# Mutations in a nanobody against a bacterial DUF4286 protein

The target is a bacterial DUF4286 domain-containing protein.

Target sequence: MATVLFMVKASIPKEKEEAFNRWYDEVHVPMFLQFNGAVSARRYKAILGEDKYQYLAMYELKDEATFQKLMDSDHFKALKADYDAKFGSVSERARVAYVQVFP

Starting nanobody, numbered sequentially rather than by an antibody scheme: QVQLVESGGGLVQPGGSLRLSCAASGFDFSDGFLNWVRQPPGKGLEWVSGISGLSGFKTYADSVEGRFTIIRDNDKKMVYLQMTSLKTEDTAVYYCARYTVSDGRLEIVHEGQGTQVTVSS

Co-folded model of the target and the binder:
């Protein structure tokens, strides 16, 4: 069964970092995980390399069909809208997705 | 301390309507992602509906979409569940709930004592 990792990188100014992380952890990630077929989520902070994005949200979806449904969903539109309303003016994002090839 | 207090349950006939209320305190209500879950007789909890903070995005389980409406009032710190076209399968204790993420997965972190909804002829 091939899963998908959907990854969202984000930048945030230092002075907004605490509020951003609290909101992301307590509001944004739980909302994401309510999408049917979202399996798990973890967030990471950059520790090595040159990357303009300090944070990575890593979401596991059960398969590629579920990922495609998410991308086309009102649920994902709402996730983006909430983010933009709260932090859109001060935070940039980059999104990538990978399909599992091993095991 | 977080408190969630549900009310508004009762006995109704199939096709009837009810409005459930949830009074919330002890957290930043306007940012909170809030949910209704239910426990049918002899079964585990199942998620019914959720509403996000500032955007007010509403989500519903397939079994209730088109019949139930979730509503939040940030000024009164209230969440409501307007139920219409009720079916016997909707019989359950209904809870207002907050979720968190534990070990990468959703987990209920707070819920009230619940309010009973019984749909019967």
């Amino acid at each position: 069964m091939a899963t998908v990792l959907f990854m969202v990188k984000a930048s945030i100014p230092k002075e907004k970092e605490e509020a951003f992380n609290r909101w992301y952890d307590e509001v944004h990630v739980p909302m994401f995980l309510q999408f049917n077929g979202a399996v798990s989520a973890r967030r990471y902070k950059a520790i090595l390399g040159e990357d303009k994005y300090q944070y990575l949200a890593m979401y596991e979806l059960k398969d590629e069909a579920t990922f495609q449904k998410l991308m086309d969903s009102d649920h994902f539109k709402a996730l983006k809208a909430d983010y933009d309303a709260k932090f859109g003016s001060v935070s940039e994002r980059a999104r990538v997705a990978y399909v599992q090839v091993f095991p | 301390q977080v408190q969630l207090v549900e009310s508004g349950g009762g006995l109704v006939q199939p096709g009837g309507s009810l409005r459930l209320s949830c009074a919330a305190s002890g957290f930043d209500f306007s940012d909170g992602f809030l949910n209704w879950v239910r426990q049918p007789p002899g079964k585990g909890l199942e998620w019914v509906s959720g509403i996000s903070g500032l955007s007010g995005f509403k989500t519903y389980a397939d079994s209730v979409e088109g019949r139930f409406t979730i509503i939040r009032d940030n000024d009164k710190k209230m969440v409501y569940l307007q139920m219409t076209s009720l079916k016997t399968e909707d019989t359950a204790v209904y809870y207002c709930a907050r979720y968190t993420v534990s070990d990468g997965r959703l987990e209920i972190v707070h819920e009230g004592q619940g309010t009973q909804v019984t749909v019967s002829s």

All structures and changes in binding described here are computed predictions, not measurements.

1. V101P brings a large predicted loss in complex formation. The binder's V101, in CDR3, rests against V29, P30 and L33 on a target helix, and with proline there the model finds no reliable docking. Proline probably distorts the loop as well as changing its nonpolar surface. The starting design remains the running best.

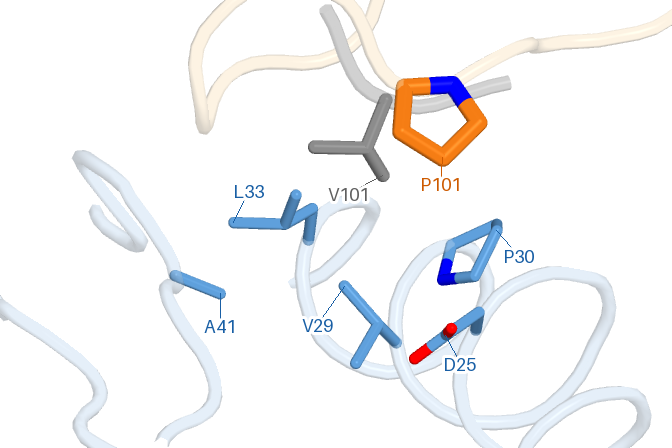
V101P near target V29, P30 and L33, with the old side chain gray, the new one orange and target residues blue. Throughout, dashed lines are the polar contacts of just the one model drawn; a bond that most other predictions lack is treated as absent in the text.

2. For the binder carrying Y99R+G104R, predicted association is strongly disfavored relative to the running best. Binder Y99 originally grazes target P30 and Q34, while G104 makes a backbone-to-backbone hydrogen bond with target A41. This candidate has no trustworthy placement, so I cannot divide the blame between the arginines.

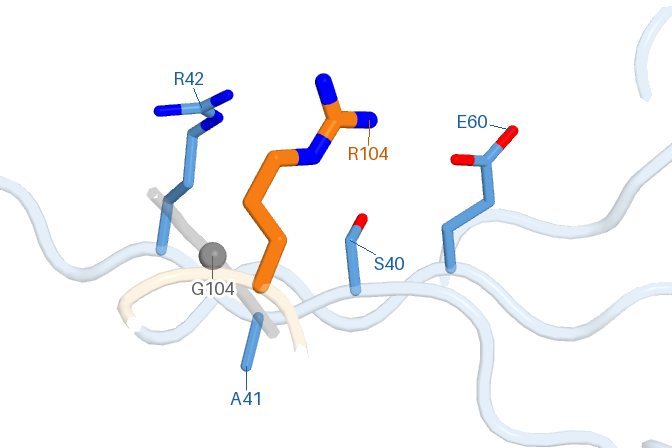
G104R with target S40, A41, R42 and E60.

3. With S52I+G104K, the binder is expected to hold the target more loosely. In CDR2, isoleucine keeps serine's contact with target M31 and reaches V27, but lacks the hydroxyl to bond with D82. Binder K104 loses the link to target A41. The binder shifts, gaining some contacts while its V101 leaves target P30 and L33. Either mutation could be responsible.

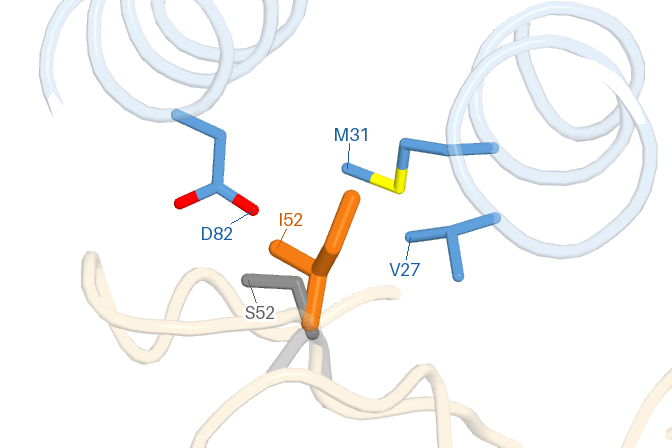
S52I with target V27, M31 and D82.

4. D31T+G104Y deserves a look because it severely impairs predicted binding. Threonine cannot replace the salt bridge from D31, in the binder's CDR1, to target K86, and tyrosine adds bulk where glycine meets the target backbone. Both are plausible costs, but the modelled complex is too uncertain to inspect.

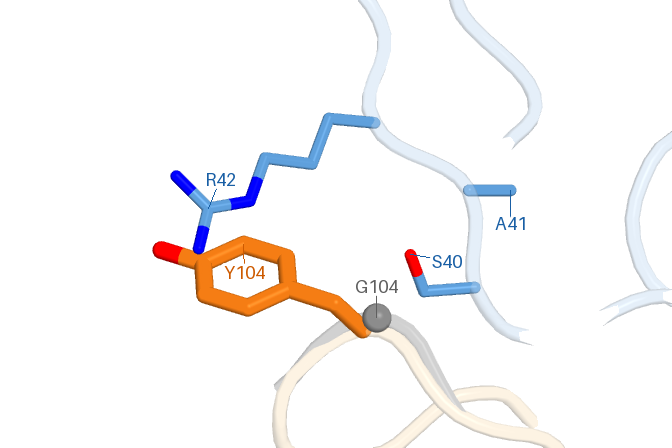
G104Y beside target S40, A41 and R42.

5. D103E makes essentially no difference to predicted complex formation. Binder D103 forms a salt bridge with target R42, which the longer glutamate only brushes, and binder D31 picks up contact with target W23. Either that contact compensates or the bridge contributes little by itself. Aspartate stays.

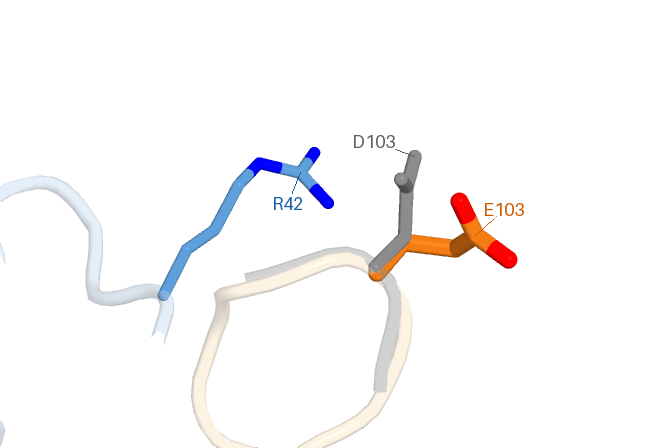
D103E beside target R42.

6. For the S55T candidate, modelled association is less favorable than for the running best. Binder S55 hydrogen-bonds to target D82 through its backbone and side chain, whereas threonine merely leans on it. The hydroxyl is still available, so I suspect the extra methyl spoils the geometry around the carboxylate.

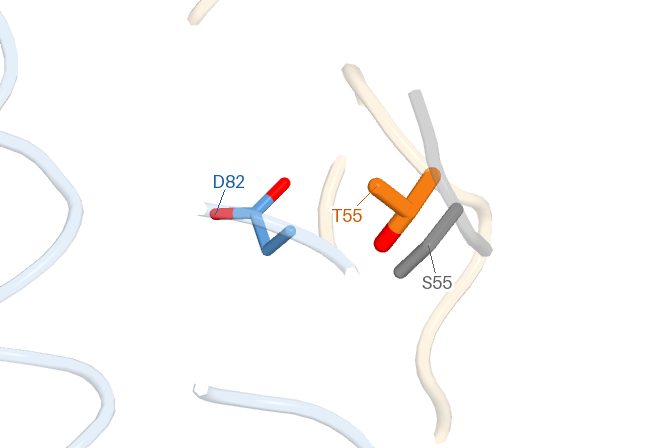
S55T beside target D82.

7. As for Y99F, the prediction is tighter binding. The binder's tyrosine only skims target P30 and Q34, while phenylalanine settles against Q34, although binder N35 loses its hydrogen bond to that glutamine. Removing the hydroxyl may let the ring sit closer without burying a polar group. This candidate becomes the running best.

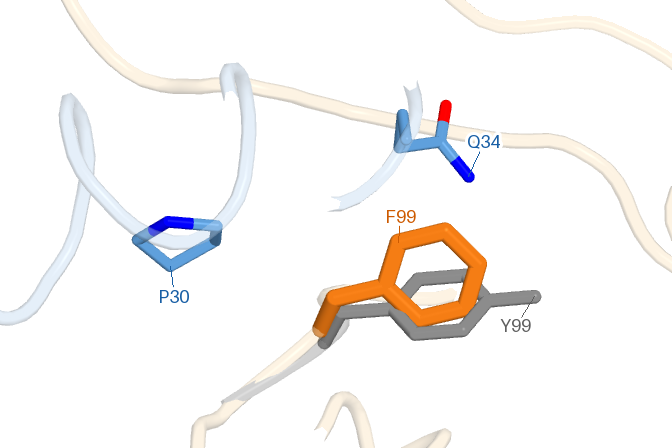
Y99F with target P30 and Q34.

8. G104R is worth examining because it greatly weakens computed binding. The backbone bond to target A41 survives, but the new arginine lies against target R42, positive beside positive. Binder D103 loses its salt bridge and backbone hydrogen bond to R42, and binder R105 releases the backbone of target V39. Crowding, aggravated here by repulsion, probably unsettles the loop along this strand.

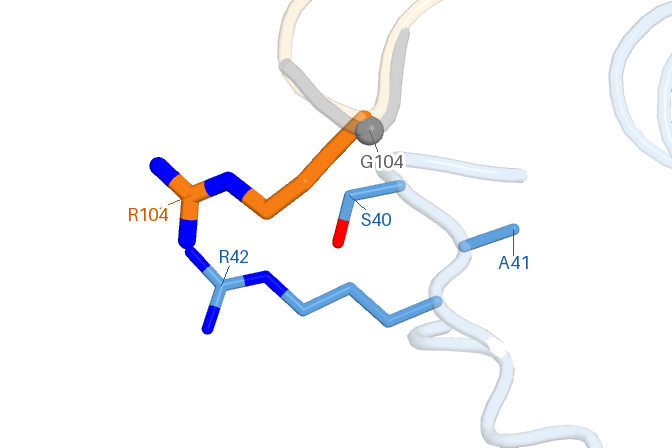
G104R alongside target S40, A41 and R42.

9. The predicted consequence of L54V+T59Y is a loss in binding. Valine keeps leucine's contacts with target D82, A85 and K86 and adds a backbone hydrogen bond to D82. Tyrosine reaches target M31, H75 and A78 from a previously unengaged position. Binder N35 regains target Q34, while binder F57 loses target H75. These mostly added contacts do not explain the decline.

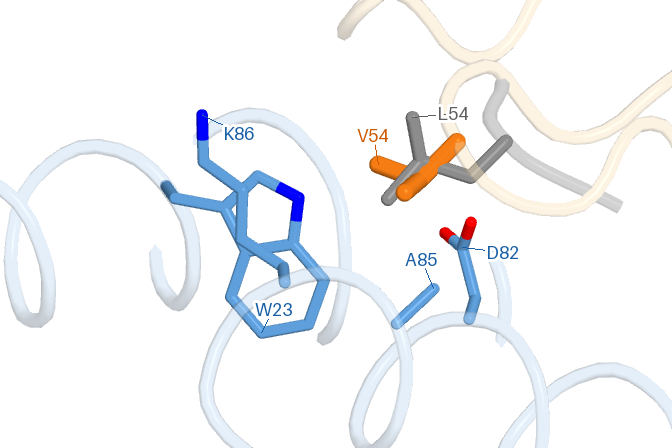
L54V among target W23, D82, A85 and K86.

10. With R98Q+R105W in the binder, computed association is far less favorable. Binder position 98 has no persistent target contact before or after. Binder R105 hydrogen-bonds to the backbone of target V39, whereas tryptophan only grazes V39 and L33. Losing that bond may matter, but so may removing either positive charge.

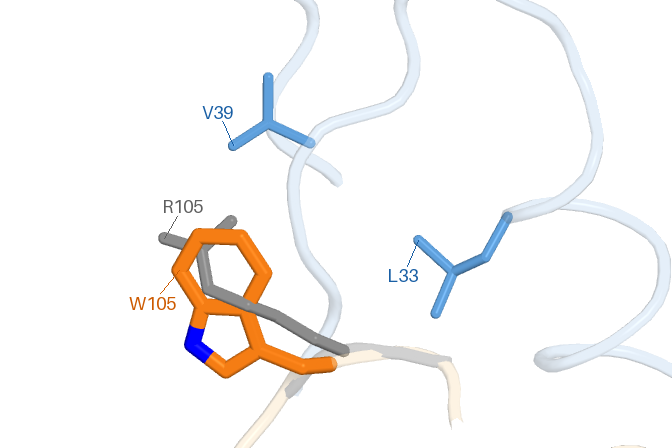
R105W near target L33 and V39.

11. Turning to F33Y+T100G, the binder is predicted to grip the target more tightly. Tyrosine covers target P30, M31 and Q34 just as phenylalanine does. Glycine makes a glancing contact with target P30 that threonine lacks, and binder V101 now rests on target V29. CDR3 may be seating better, though neither mutation is tested alone. Both join Y99F in the running best.

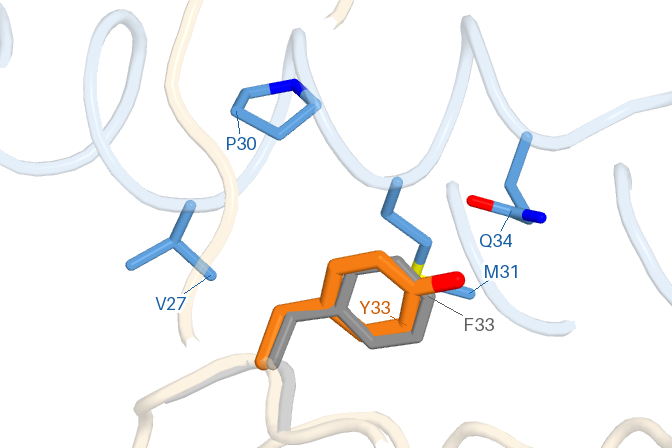
F33Y with target V27, P30, M31 and Q34.

12. S52T merits attention because it leaves predicted binding about where it is. Threonine, like serine, touches target M31 and hydrogen-bonds to D82. Binder position 52 thus seems to have room for a methyl group that position 55 tolerates poorly. The running best keeps serine.

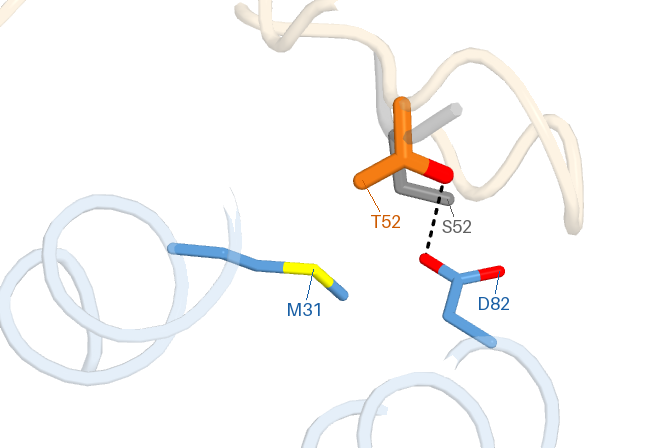
S52T with target M31 and D82.

13. L54F+F57Y has no appreciable effect on modelled complex formation. Binder F54 retains the backbone bond to target D82 and the contacts with A85 and K86, and also lies against D82. Binder Y57 stays on target D74, H75 and A78 but leaves M31. These helical surfaces appear to accept either pair, and neither mutation is kept.

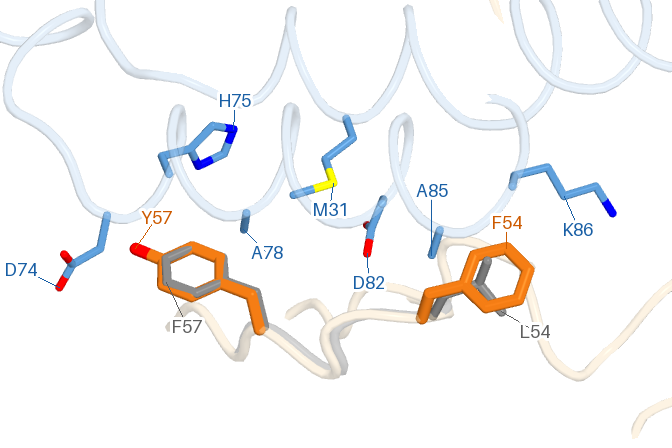
L54F+F57Y with target M31, D74, H75, A78, D82, A85 and K86.

14. For the candidate with Y33H+F57R, predicted association falls far below that of the running best. The original rings cover the target's P30, M31 and Q34 and its D74, H75 and A78. A smaller, more polar histidine and a flexible, charged arginine probably replace those surfaces poorly, but no dependable binding mode emerges to show how.

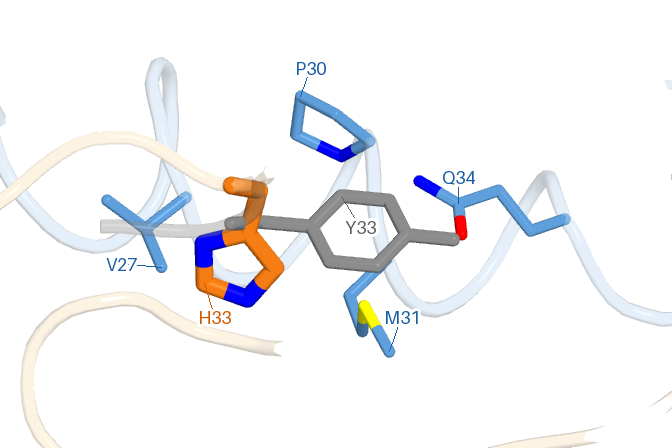
Y33H near target V27, P30, M31 and Q34.

15. With L54Y, the binder is expected to bind much like the running best. Tyrosine lies along target D82, A85 and K86, gaining a hydrogen bond to K86 while losing the backbone bond to D82. It looks like an even exchange, and leucine stays.

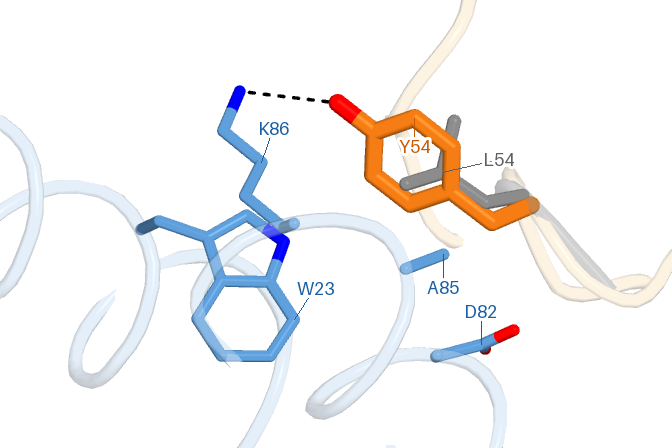
L54Y among target W23, D82, A85 and K86.

16. V101P+G104R is worth a look because it sharply reduces predicted binding. Proline abandons target V29, P30 and L33 for faint contact with D25 and E26, and arginine loses target A41 and only brushes L33. The hydrogen bonds from binder D103 and R105 to target R42 and V39 also disappear. Each mutation is damaging alone in earlier candidates, so both probably contribute.

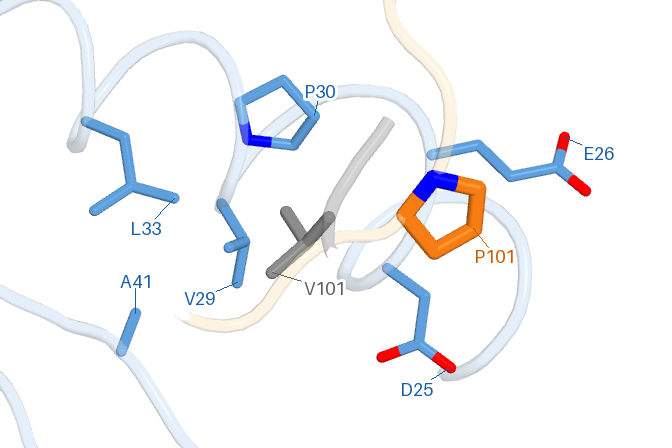
V101P with target D25, E26, V29, P30, L33 and A41.

17. S52Y+G104F produces a large loss in computed binding. Tyrosine trades the hydrogen bond to target D82 for one to Q34, and binder Y33 loses target M31. Phenylalanine keeps the backbone bond to target A41 but presses on R42, which loses its bonds to binder D103. The resemblance to G104R suggests that even uncharged bulk is harmful here, though S52Y may share the cost.

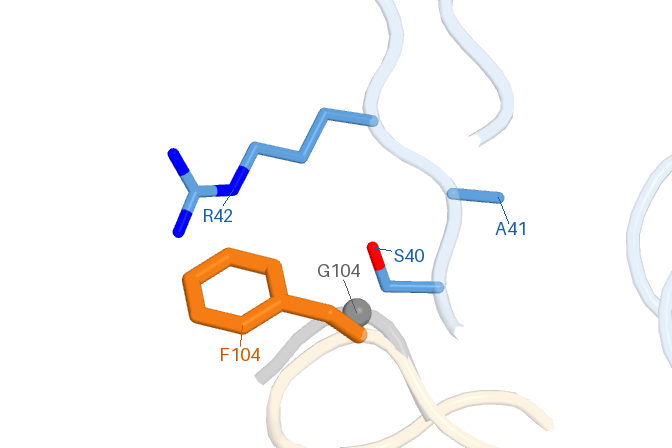
G104F beside target S40, A41 and R42.

18. For the binder carrying G32A+V109S, predicted association is favored over the running best. Binder residue 32 only skims target V27 either way, and residue 109 makes no lasting target contact, so the contacts do not explain the gain. Alanine might steady CDR1, but that is conjecture. Both mutations are carried forward.

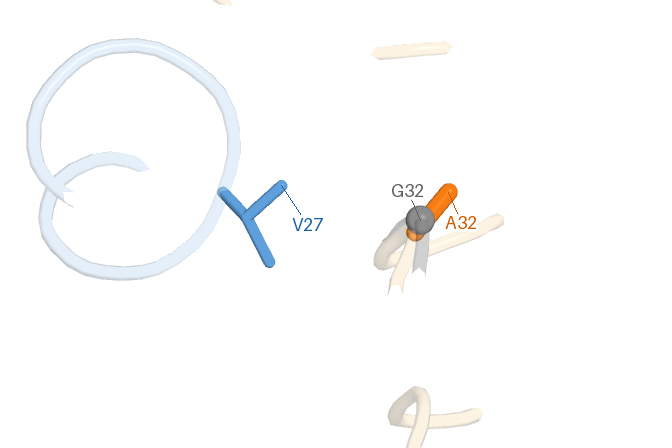
G32A near target V27.

19. As for F57Y, predicted binding is on par with the running best. Either ring rests on target D74, H75 and A78, and tyrosine adds a hydrogen bond to the H75 backbone. That bond may only repay the cost of stripping water from the hydroxyl. Phenylalanine stays.

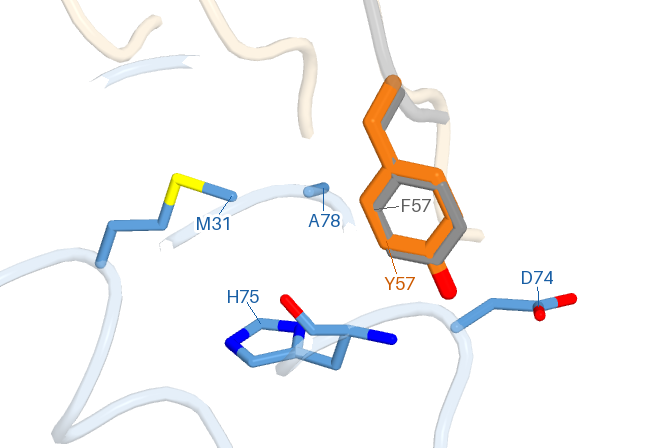
F57Y with target M31, D74, H75 and A78.

The overall best is candidate 18, which carries G32A+F33Y+Y99F+T100G+V109S. It has a confidently modelled interface and is predicted to bind far better than the starting design.

Final sequence: QVQLVESGGGLVQPGGSLRLSCAASGFDFSDAYLNWVRQPPGKGLEWVSGISGLSGFKTYADSVEGRFTIIRDNDKKMVYLQMTSLKTEDTAVYYCARFGVSDGRLEISHEGQGTQVTVSS

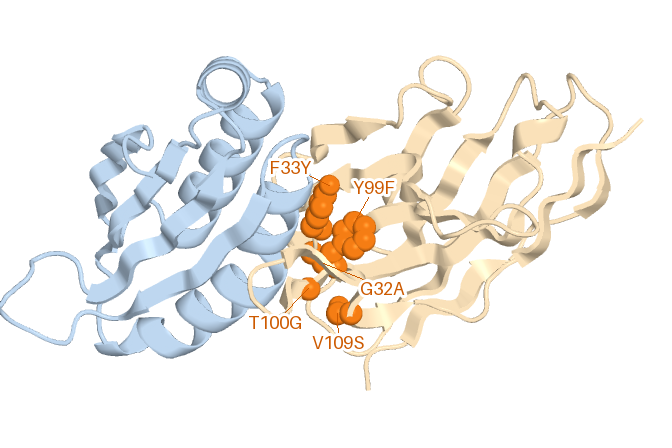
The final complex, with the target pale blue, the binder pale orange and side chains that differ from the start as orange spheres.

Against this target, the predictions favor a binder that covers the helical patch from V29 to Q34 with aromatic and aliphatic side chains, here Y33, W47, V101 and L106. Nearby in the binder, phenylalanine is preferred to tyrosine at 99. F33Y+T100G and G32A+V109S are favored as pairs, with individual contributions unresolved.

Around target D82, the models favor small hydroxyl residues on the binder: serine or threonine at 52 and serine at 55. Binder position 54 accepts leucine or an aromatic ring against target A85 and K86, and position 57 accepts phenylalanine or tyrosine against target D74, H75 and A78. Binder D31, R98 and D103 pair with the opposite charges of target K86, E26 and R42, although none of these salt bridges is shown to be essential alone.

Along the target strand from V39 to R42, the predictions favor a close approach by the binder's CDR3, with aspartate or glutamate at 103, glycine at 104 and probably arginine at 105. They argue against proline at 101, threonine at 55, replacing the rings at 33 and 57 together with more polar residues and, most consistently, a bulky or positively charged side chain at 104.